Scientist: The target is a bacterial DUF7689 domain-containing protein: MREIIEQLFPRLRESGFEITSPPDPTYNCVAWAAGDITRWWWPAESPFSYWPAEVRRDESVASFLEAFATIGYEITDSGDVETTFEKVAVFASSDGIPTHVARQLIDGTWTSKLGRLEDIGHTVVNGVSGSEYGNAVLFLKRRILTTA

The starting nanobody, numbered sequentially rather than by an antibody scheme, is: QVQLVESGGGVVQTGDSLMLSCTVSGHTSSRNRIGWFRQTPRKQREFVAAIRWDNDSVIYGNSVKGRFTVSRDNAKNMVYLRMNSLKPEDTAVYFCAVSRNRFELAVEPEDYAYWGQGTQVTVSS

The two are predicted to dock like this:
């Protein structure tokens, strides 16, 4: 599996990554970034794919922004670590169509669910950039809810 | 609708080369992946190789990497699988398939919506 992932995401070979789960078709990248491992999140899917009911189901960066706003995310300028915030990055191809969402970990590294494949941890957000996902085009953040 | 037709299968000797063709008809998304799978009796379909329809992003299964090459000709609606250094273990029915738009990382049979009927490749020792 590692060799397949490196073929899909050549930058991971140099920048570094770690496989952190088995393959799982139950949830996708958007669900994983939202903290939901129980279902697929996608706006243009059949009724079996989740999207927030108040958000229009279209494959646009604006729809992704609105979907994450329903769970408390707002636009931020970068993927840089901000204490007490957690971040996600929305990827899009050169034609502006969203492709992927990655989630920032506390240490500033990133995690991505690779569709039906594994979760990975990757050192830098752009480790998954390239022909499959394009580039990160939008960063969102929300305040981490701390327990006492 | 999307239809796929494989051709180029046959009986060859160990060490030979063979090229399979897949004609893809109907409208698909430019982001679809065209994949080659193979199946022997009593086994699940094994991933062989895949190529993006909109770019030259390619993936190979471990058992064929370095020996097989996938390529495309969008003007002819064709995808090719060139198989070099064939072994008896490569004997199988070979299928081409088109992925769903939303399954960009399409290395499993479940990620493919449309399938051809298959073409037999038999490699004699």
């Amino acid at each position: 599996m590692r060799e397949i992932i490196e073929q899909l995401f050549p930058r991971l070979r140099e920048s570094g990554f770690e496989i952190t789960s088995p393959p799982d078709p139950t949830y996708n990248c958007v669900a994983w970034a939202a903290g939901d491992i129980t279902r697929w999140w996608w706006p243009a899917e059949s009724p079996f794919s989740y999207w927030p009911a108040e958000v229009r189901r279209d494959e646009s960066v604006a729809s992704f922004l609105e979907a994450f706003a329903t769970i408390g995310y707002e636009i931020t300028d970068s993927g840089d670590v901000e204490t007490t915030f957690e971040k996600v990055a929305v990827f899009a191809s050169s034609d502006g169509i969203p492709t992927h969402v990655a989630r920032q970990l506390i240490d500033g590294t990133w995690t991505s669910k690779l569709g039906r494949l594994e979760d990975i941890g990757h050192t830098v957000v752009n480790g998954v950039s390239g022909s499959e996902y394009g580039n990160a085009v939008l960063f969102l953040k929300r305040r981490i809810l701390t327990t006492a | 609708q999307v239809q796929l037709v494989e051709s180029g299968g046959g009986v060859v000797q160990t060490g030979d080369s063979l090229m399979l063709s897949c004609t893809v008809s109907g409208h698909t998304s430019s982001r679809n992946r065209i994949g080659w799978f193979r199946q022997t009796p009593r086994k699940q379909r094994e991933f062989v190789a895949a190529i993006r329809w909109d770019n030259d992003s390619v993936i190979y299964g471990n058992s064929v990497k370095g020996r097989f090459t996938v390529s495309r000709d969008n003007a002819k609606n064709m995808v090719y699988l060139r198989m070099n250094s064939l072994k008896p273990e490569d004997t199988a029915v070979y299928f081409c398939a088109v992925s769903r738009n939303r399954f960009e990382l399409a290395v499993e049979p479940e990620d493919y919506a449309y399938w051809g009927q298959g073409t037999q490749v038999t490699v004699s020792s």

Colleague: All structures and binding outcomes here are computed, not measured.

Scientist: What happens with R31D in the nanobody's CDR1 and L105N in CDR3?

Colleague: Predicted affinity is about the same, so the start remains the running best. D31 loses R31's hydrogen bond to target S93 and salt bridge with D95. L105 lies against target L8, F9, L114, L117 and E132, whereas polar N105 keeps only L117. The contacts don't explain why these losses are tolerated.

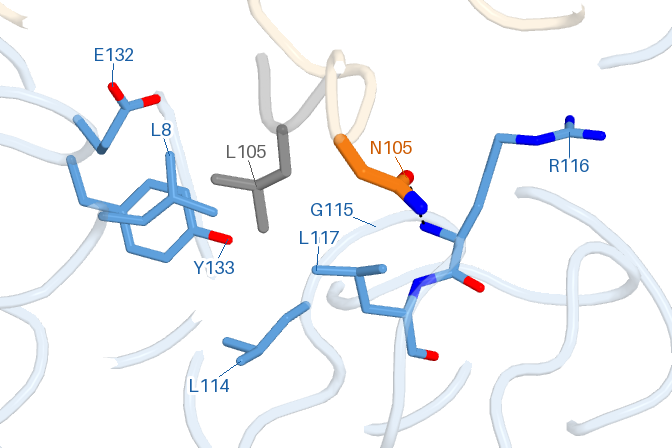
L105N near target L8, L114, L117 and E132, with the old side chain gray, the new orange and target residues blue. The close-ups each come from a single predicted structure, whose polar contacts are dashed; the text counts only contacts that most of the models share.

Scientist: How about R31Y and R33S in CDR1, with R52K and N55W in CDR2?

Colleague: The modelled interface deteriorates sharply, leaving no reliable pose. Before the changes, R31 pairs with target D95, R33 and R52 pair with E132, and N55 grazes S131. Removing positive charge opposite an acidic surface may hurt, but no change can be singled out.

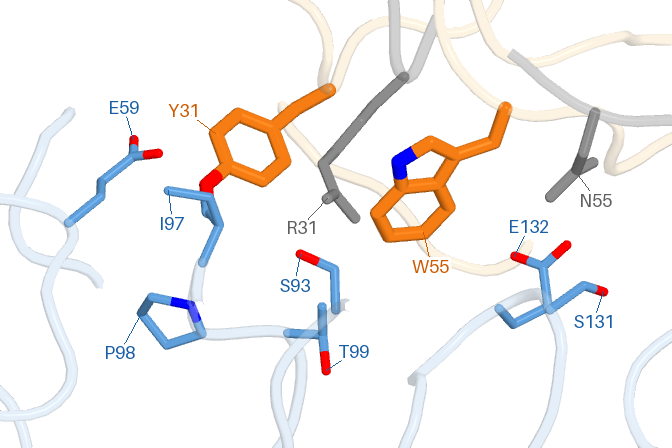
R31Y and N55W near target S93, I97, S131 and E132.

Scientist: And F103Y alone, in CDR3?

Colleague: It is predicted to bind about as well, and is not kept. F103 rests on target W40. Tyrosine preserves that aromatic contact and also reaches W42 and E45, without evident benefit.

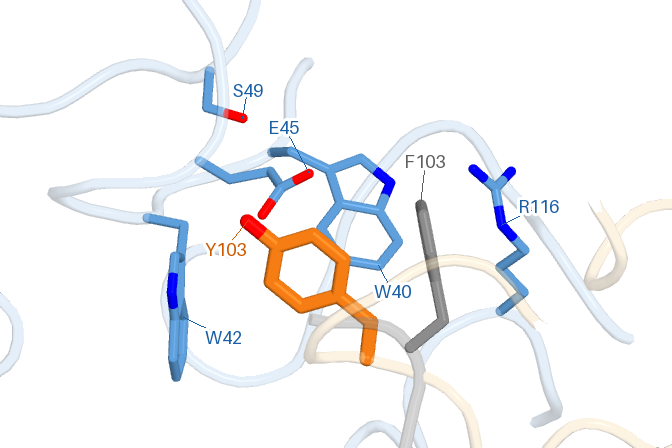
F103Y beside target W40, W42 and E45.

Scientist: What does E108L in CDR3 do?

Colleague: Predicted affinity is higher, making this the running best. E108 has no stable partner, while leucine sits against target R116 and L117. It probably adds nonpolar contact with L117 and the hydrocarbon part of the arginine.

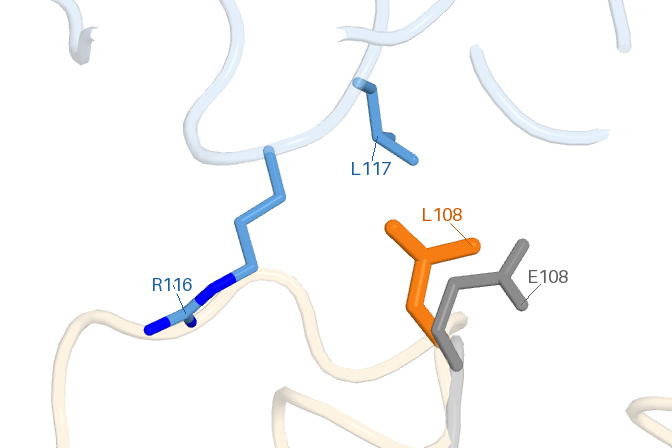
E108L beside target R116 and L117.

Scientist: On that background, what about R52S with CDR3's E110W?

Colleague: The modelled interface is essentially no better or worse, so neither is kept. S52 gives up R52's hydrogen bond to the backbone of target S131. W110 leans on R116, which E110 only brushes, and binder N62 gains contact with target E3. Gains and losses may cancel.

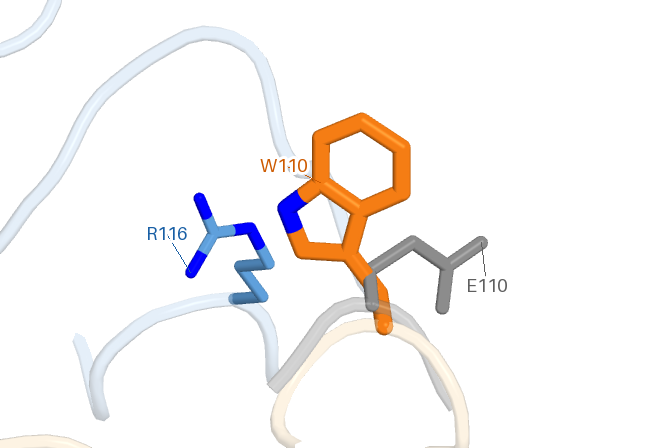
E110W beside target R116.

Scientist: Suppose F103Y comes with its neighbour E104L?

Colleague: This variant is expected to be a stronger binder and becomes the running best. Position 103 moves from target I97 and T99, its partners since E108L, to W40 and R116. Position 104 trades a salt bridge with R116 for packing against T99 and Y133. Binder R31 gains target I97, F47 gains I4 and N62 gains E3, while L105 loses L117 and L108 loses R116. F103Y alone was neutral on an earlier background, so the leucine or the combination may be responsible.

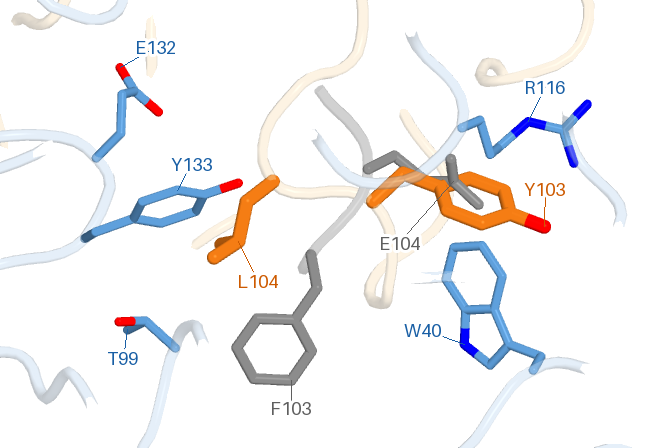
F103Y and E104L near target W40, T99, R116 and Y133, with the old binder overlaid on the new pose.

Scientist: What about R102S in the same loop?

Colleague: It is predicted to bind worse, and R102 stays. The arginine lies against target E45 and forms a salt bridge with it. Serine finds no lasting contact, and binder L104 also loses target Y133. The long, positive side chain probably helps anchor the loop.

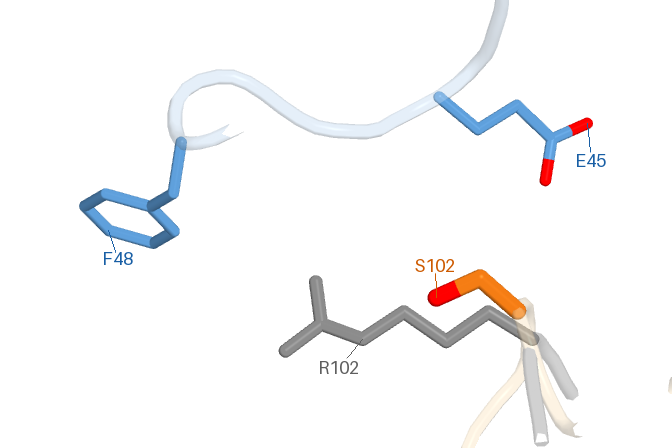
R102S near target E45 and F48.

Scientist: How do R33K, R52K, I59H in CDR2 and D111S in CDR3 fare together?

Colleague: Predicted affinity is far lower, and no dependable pose emerges. In the running best, R33 and R52 pair with target E132, I59 nestles against helix residues I4, Q7 and L8, and D111 pairs with R116. The lysines retain their charge, but histidine may suit that largely nonpolar helix face poorly, and serine cannot form a salt bridge. Their separate effects are unknown.

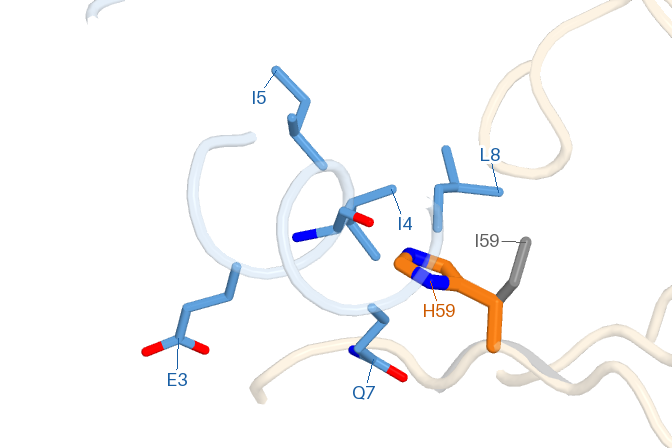
I59H near target I4, Q7 and L8, with the variant overlaid on the earlier design's pose.

Scientist: And R52K, I59V, Y103W and L104E?

Colleague: Predicted binding hardly moves, so the running best stands. K52 keeps the hydrogen bond to target S131's backbone but loses the E132 salt bridge. V59 holds Q7 and L8, though not I4. W103 shifts from W40 and R116 to W42 and T99, and E104 leaves T99 and Y133, only skimming R116. Binder L108 regains R116, R100 approaches that like charge, and F47 and N62 lose their helix contacts. In this combination, at least, L104 is dispensable and a smaller aliphatic residue works at 59.

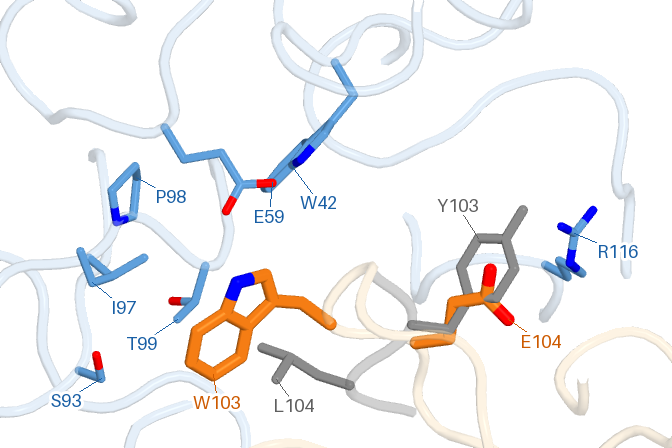
Y103W and L104E near target W42, T99 and R116, with the old binder overlaid on the new pose.

Scientist: What comes of S57A and I59Y, both in CDR2?

Colleague: The variant is expected to be a much weaker binder and is dropped. A57 loses serine's hydrogen bond to target E132 and just grazes S131. Y59 touches Q7 and L8 but not I4. Binder R52 loses its E132 salt bridge, R31 leaves I97, and Y103 slips from W40 to W42. New salt bridges from binder K65 to target E3 and R102 to E59 don't compensate. The bulky ring may displace the nanobody, though S57A could contribute.

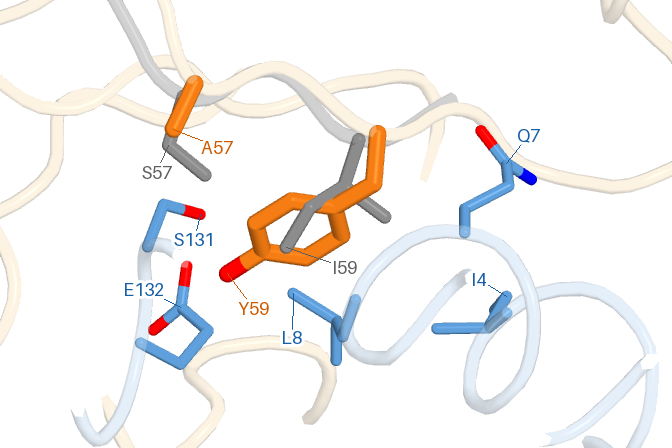
I59Y and S57A near target I4, Q7, L8, S131 and E132.

Scientist: What about R52A with I59W?

Colleague: The modelled interface deteriorates severely, with no trustworthy pose. Alanine cannot reproduce R52's bonds to target S131 and E132, and tryptophan puts much more bulk against the helix. Since R52S was tolerated in another pairing, crowding at 59 is the likelier cause.

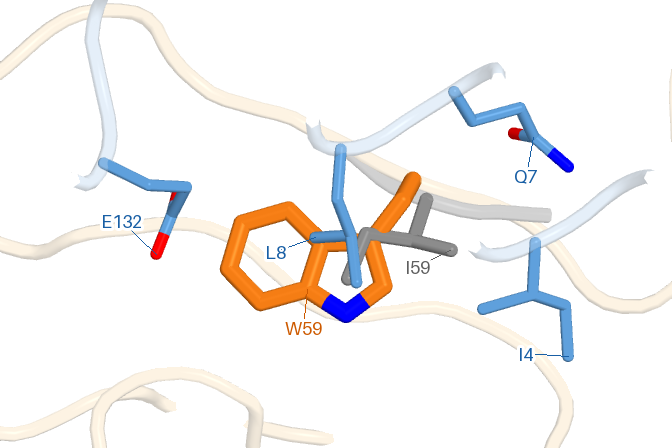
I59W near target I4, Q7, L8 and E132.

Scientist: And R33I with CDR3's V107S?

Colleague: It is predicted to bind far worse, and its placement is uncertain. The changes remove R33's charge opposite target E132 and put a small polar residue where V107 meets hydrophobic I4 and L117. Either loss could matter.

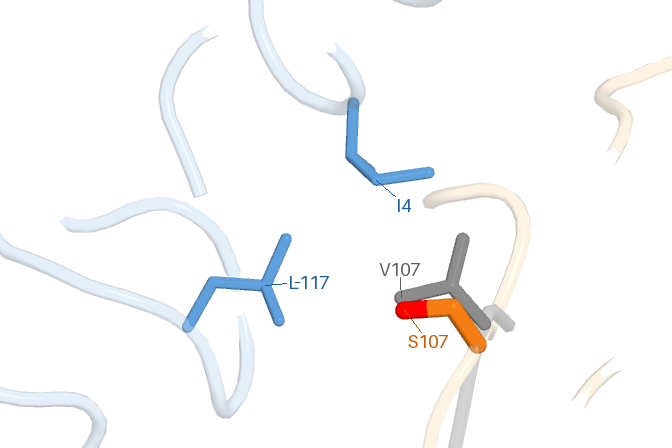
V107S near target I4 and L117.

Scientist: What do N55D and S57V do in CDR2?

Colleague: The modelled interface improves, and both enter the running best. Yet N55's hydrogen bond to target S131's backbone and S57's to E132 disappear. D55 has no steady partner, and V57 only brushes S131. Elsewhere, binder R52 settles against S131, R102 pairs with target E59, and L105's backbone hydrogen-bonds to E132, while F47 and I59 lose I4 and Y103 loses W40. Any benefit seems indirect. S57's bond looks expendable here, which points more toward I59Y in the earlier pair.

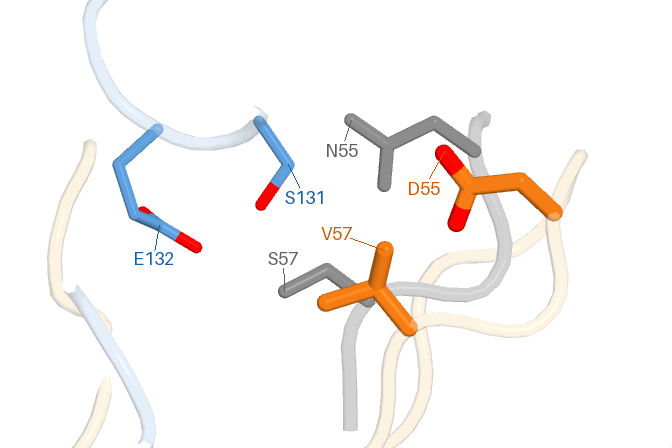
S57V and N55D near target S131 and E132.

Scientist: What about reversing a CDR3 charge with R100E?

Colleague: Predicted affinity is practically unchanged, so R100 stays. Neither side chain engages the target consistently. Binder Y103 regains target W40, while R102 loses E59, L105 loses its hydrogen bond to E132, and E110 loses contact with R116.

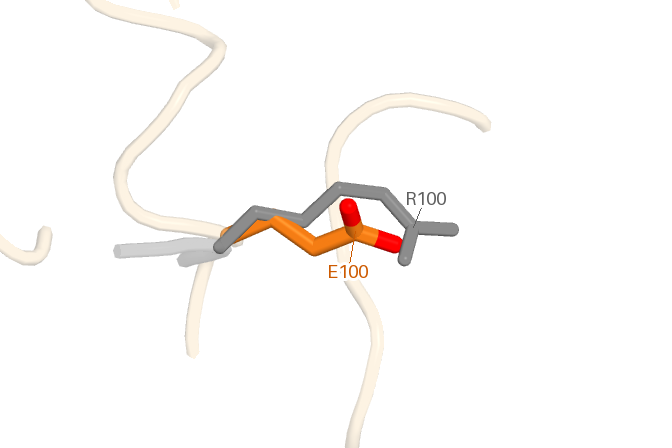
R100E, with no target residue close enough to be drawn.

Scientist: And R33K, D56G in CDR2, and N101R and A113D in CDR3?

Colleague: This variant is predicted to bind better and becomes the running best. K33 preserves the salt bridge with target E132. Positions 56 and 113 make no stable contact before or after. R101, replacing an unengaged asparagine, sits near target R116, which should be repulsive. However, binder R102 switches from target E59 to D95, and Y103 gains W42 and a hydrogen bond to E45, while L104 loses T99 and L105 its hydrogen bond to E132. CDR3 may be settling more favorably, but no single change earns the credit.

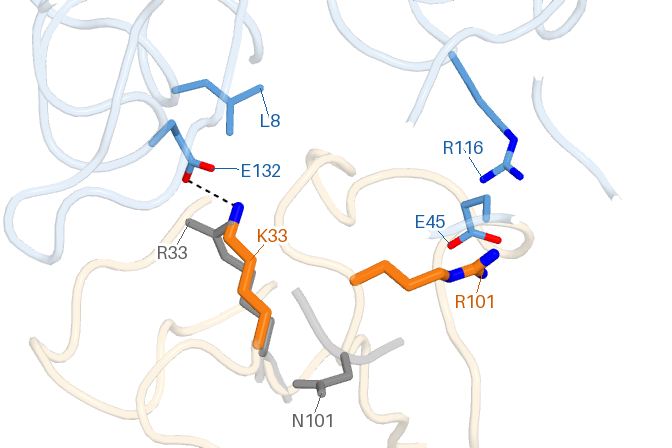
R33K and N101R near target E45, R116 and E132.

Scientist: Which design is best overall?

Colleague: That last one, carrying R33K, N55D, D56G, S57V, N101R, F103Y, E104L, E108L and A113D. It has a confidently modelled interface and is expected to be a much stronger binder than the start: QVQLVESGGGVVQTGDSLMLSCTVSGHTSSRNKIGWFRQTPRKQREFVAAIRWDDGVVIYGNSVKGRFTVSRDNAKNMVYLRMNSLKPEDTAVYFCAVSRRRYLLAVLPEDYDYWGQGTQVTVSS

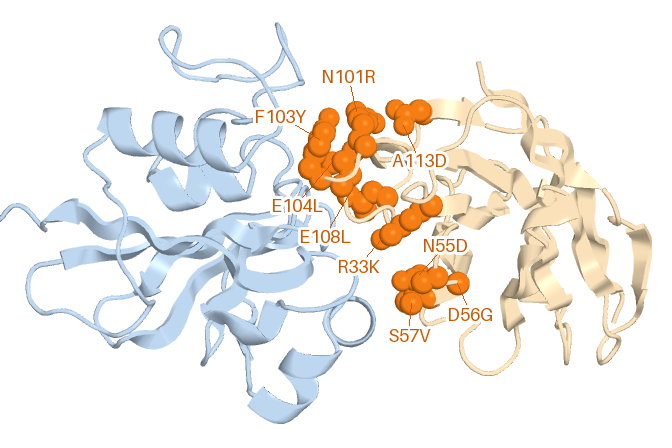
The final complex, with the target pale blue, the binder pale orange and side chains that differ from the start as orange spheres.

Scientist: So what does this target want from a binder?

Colleague: The predictions favor nonpolar packing bordered by complementary charges. In CDR3, L105, V107 and L108 cover the target patch around I4, L8, F9, L114 and L117. Leucine at 108 is the clearest individual gain, whereas L105N was tolerated alongside R31D. An aromatic residue at 103 suits target W40 and W42, with L104 packing beside it.

They also favor arginine at 102 facing the target's acidic residues, and arginine or lysine at 33 facing E132. Binder R31 and D111 pair with target D95 and R116, and R52 bonds to S131's backbone, although 31 and 52 can tolerate substitution. Position 59 appears to want isoleucine or valine against the helix, where binder Y60's backbone bonds to Q7.

The predictions argue against shortening R102 to serine. They also disfavor rings at 59, removing the charge at 33, and serine at 107 or 111, though those changes appear only in combinations.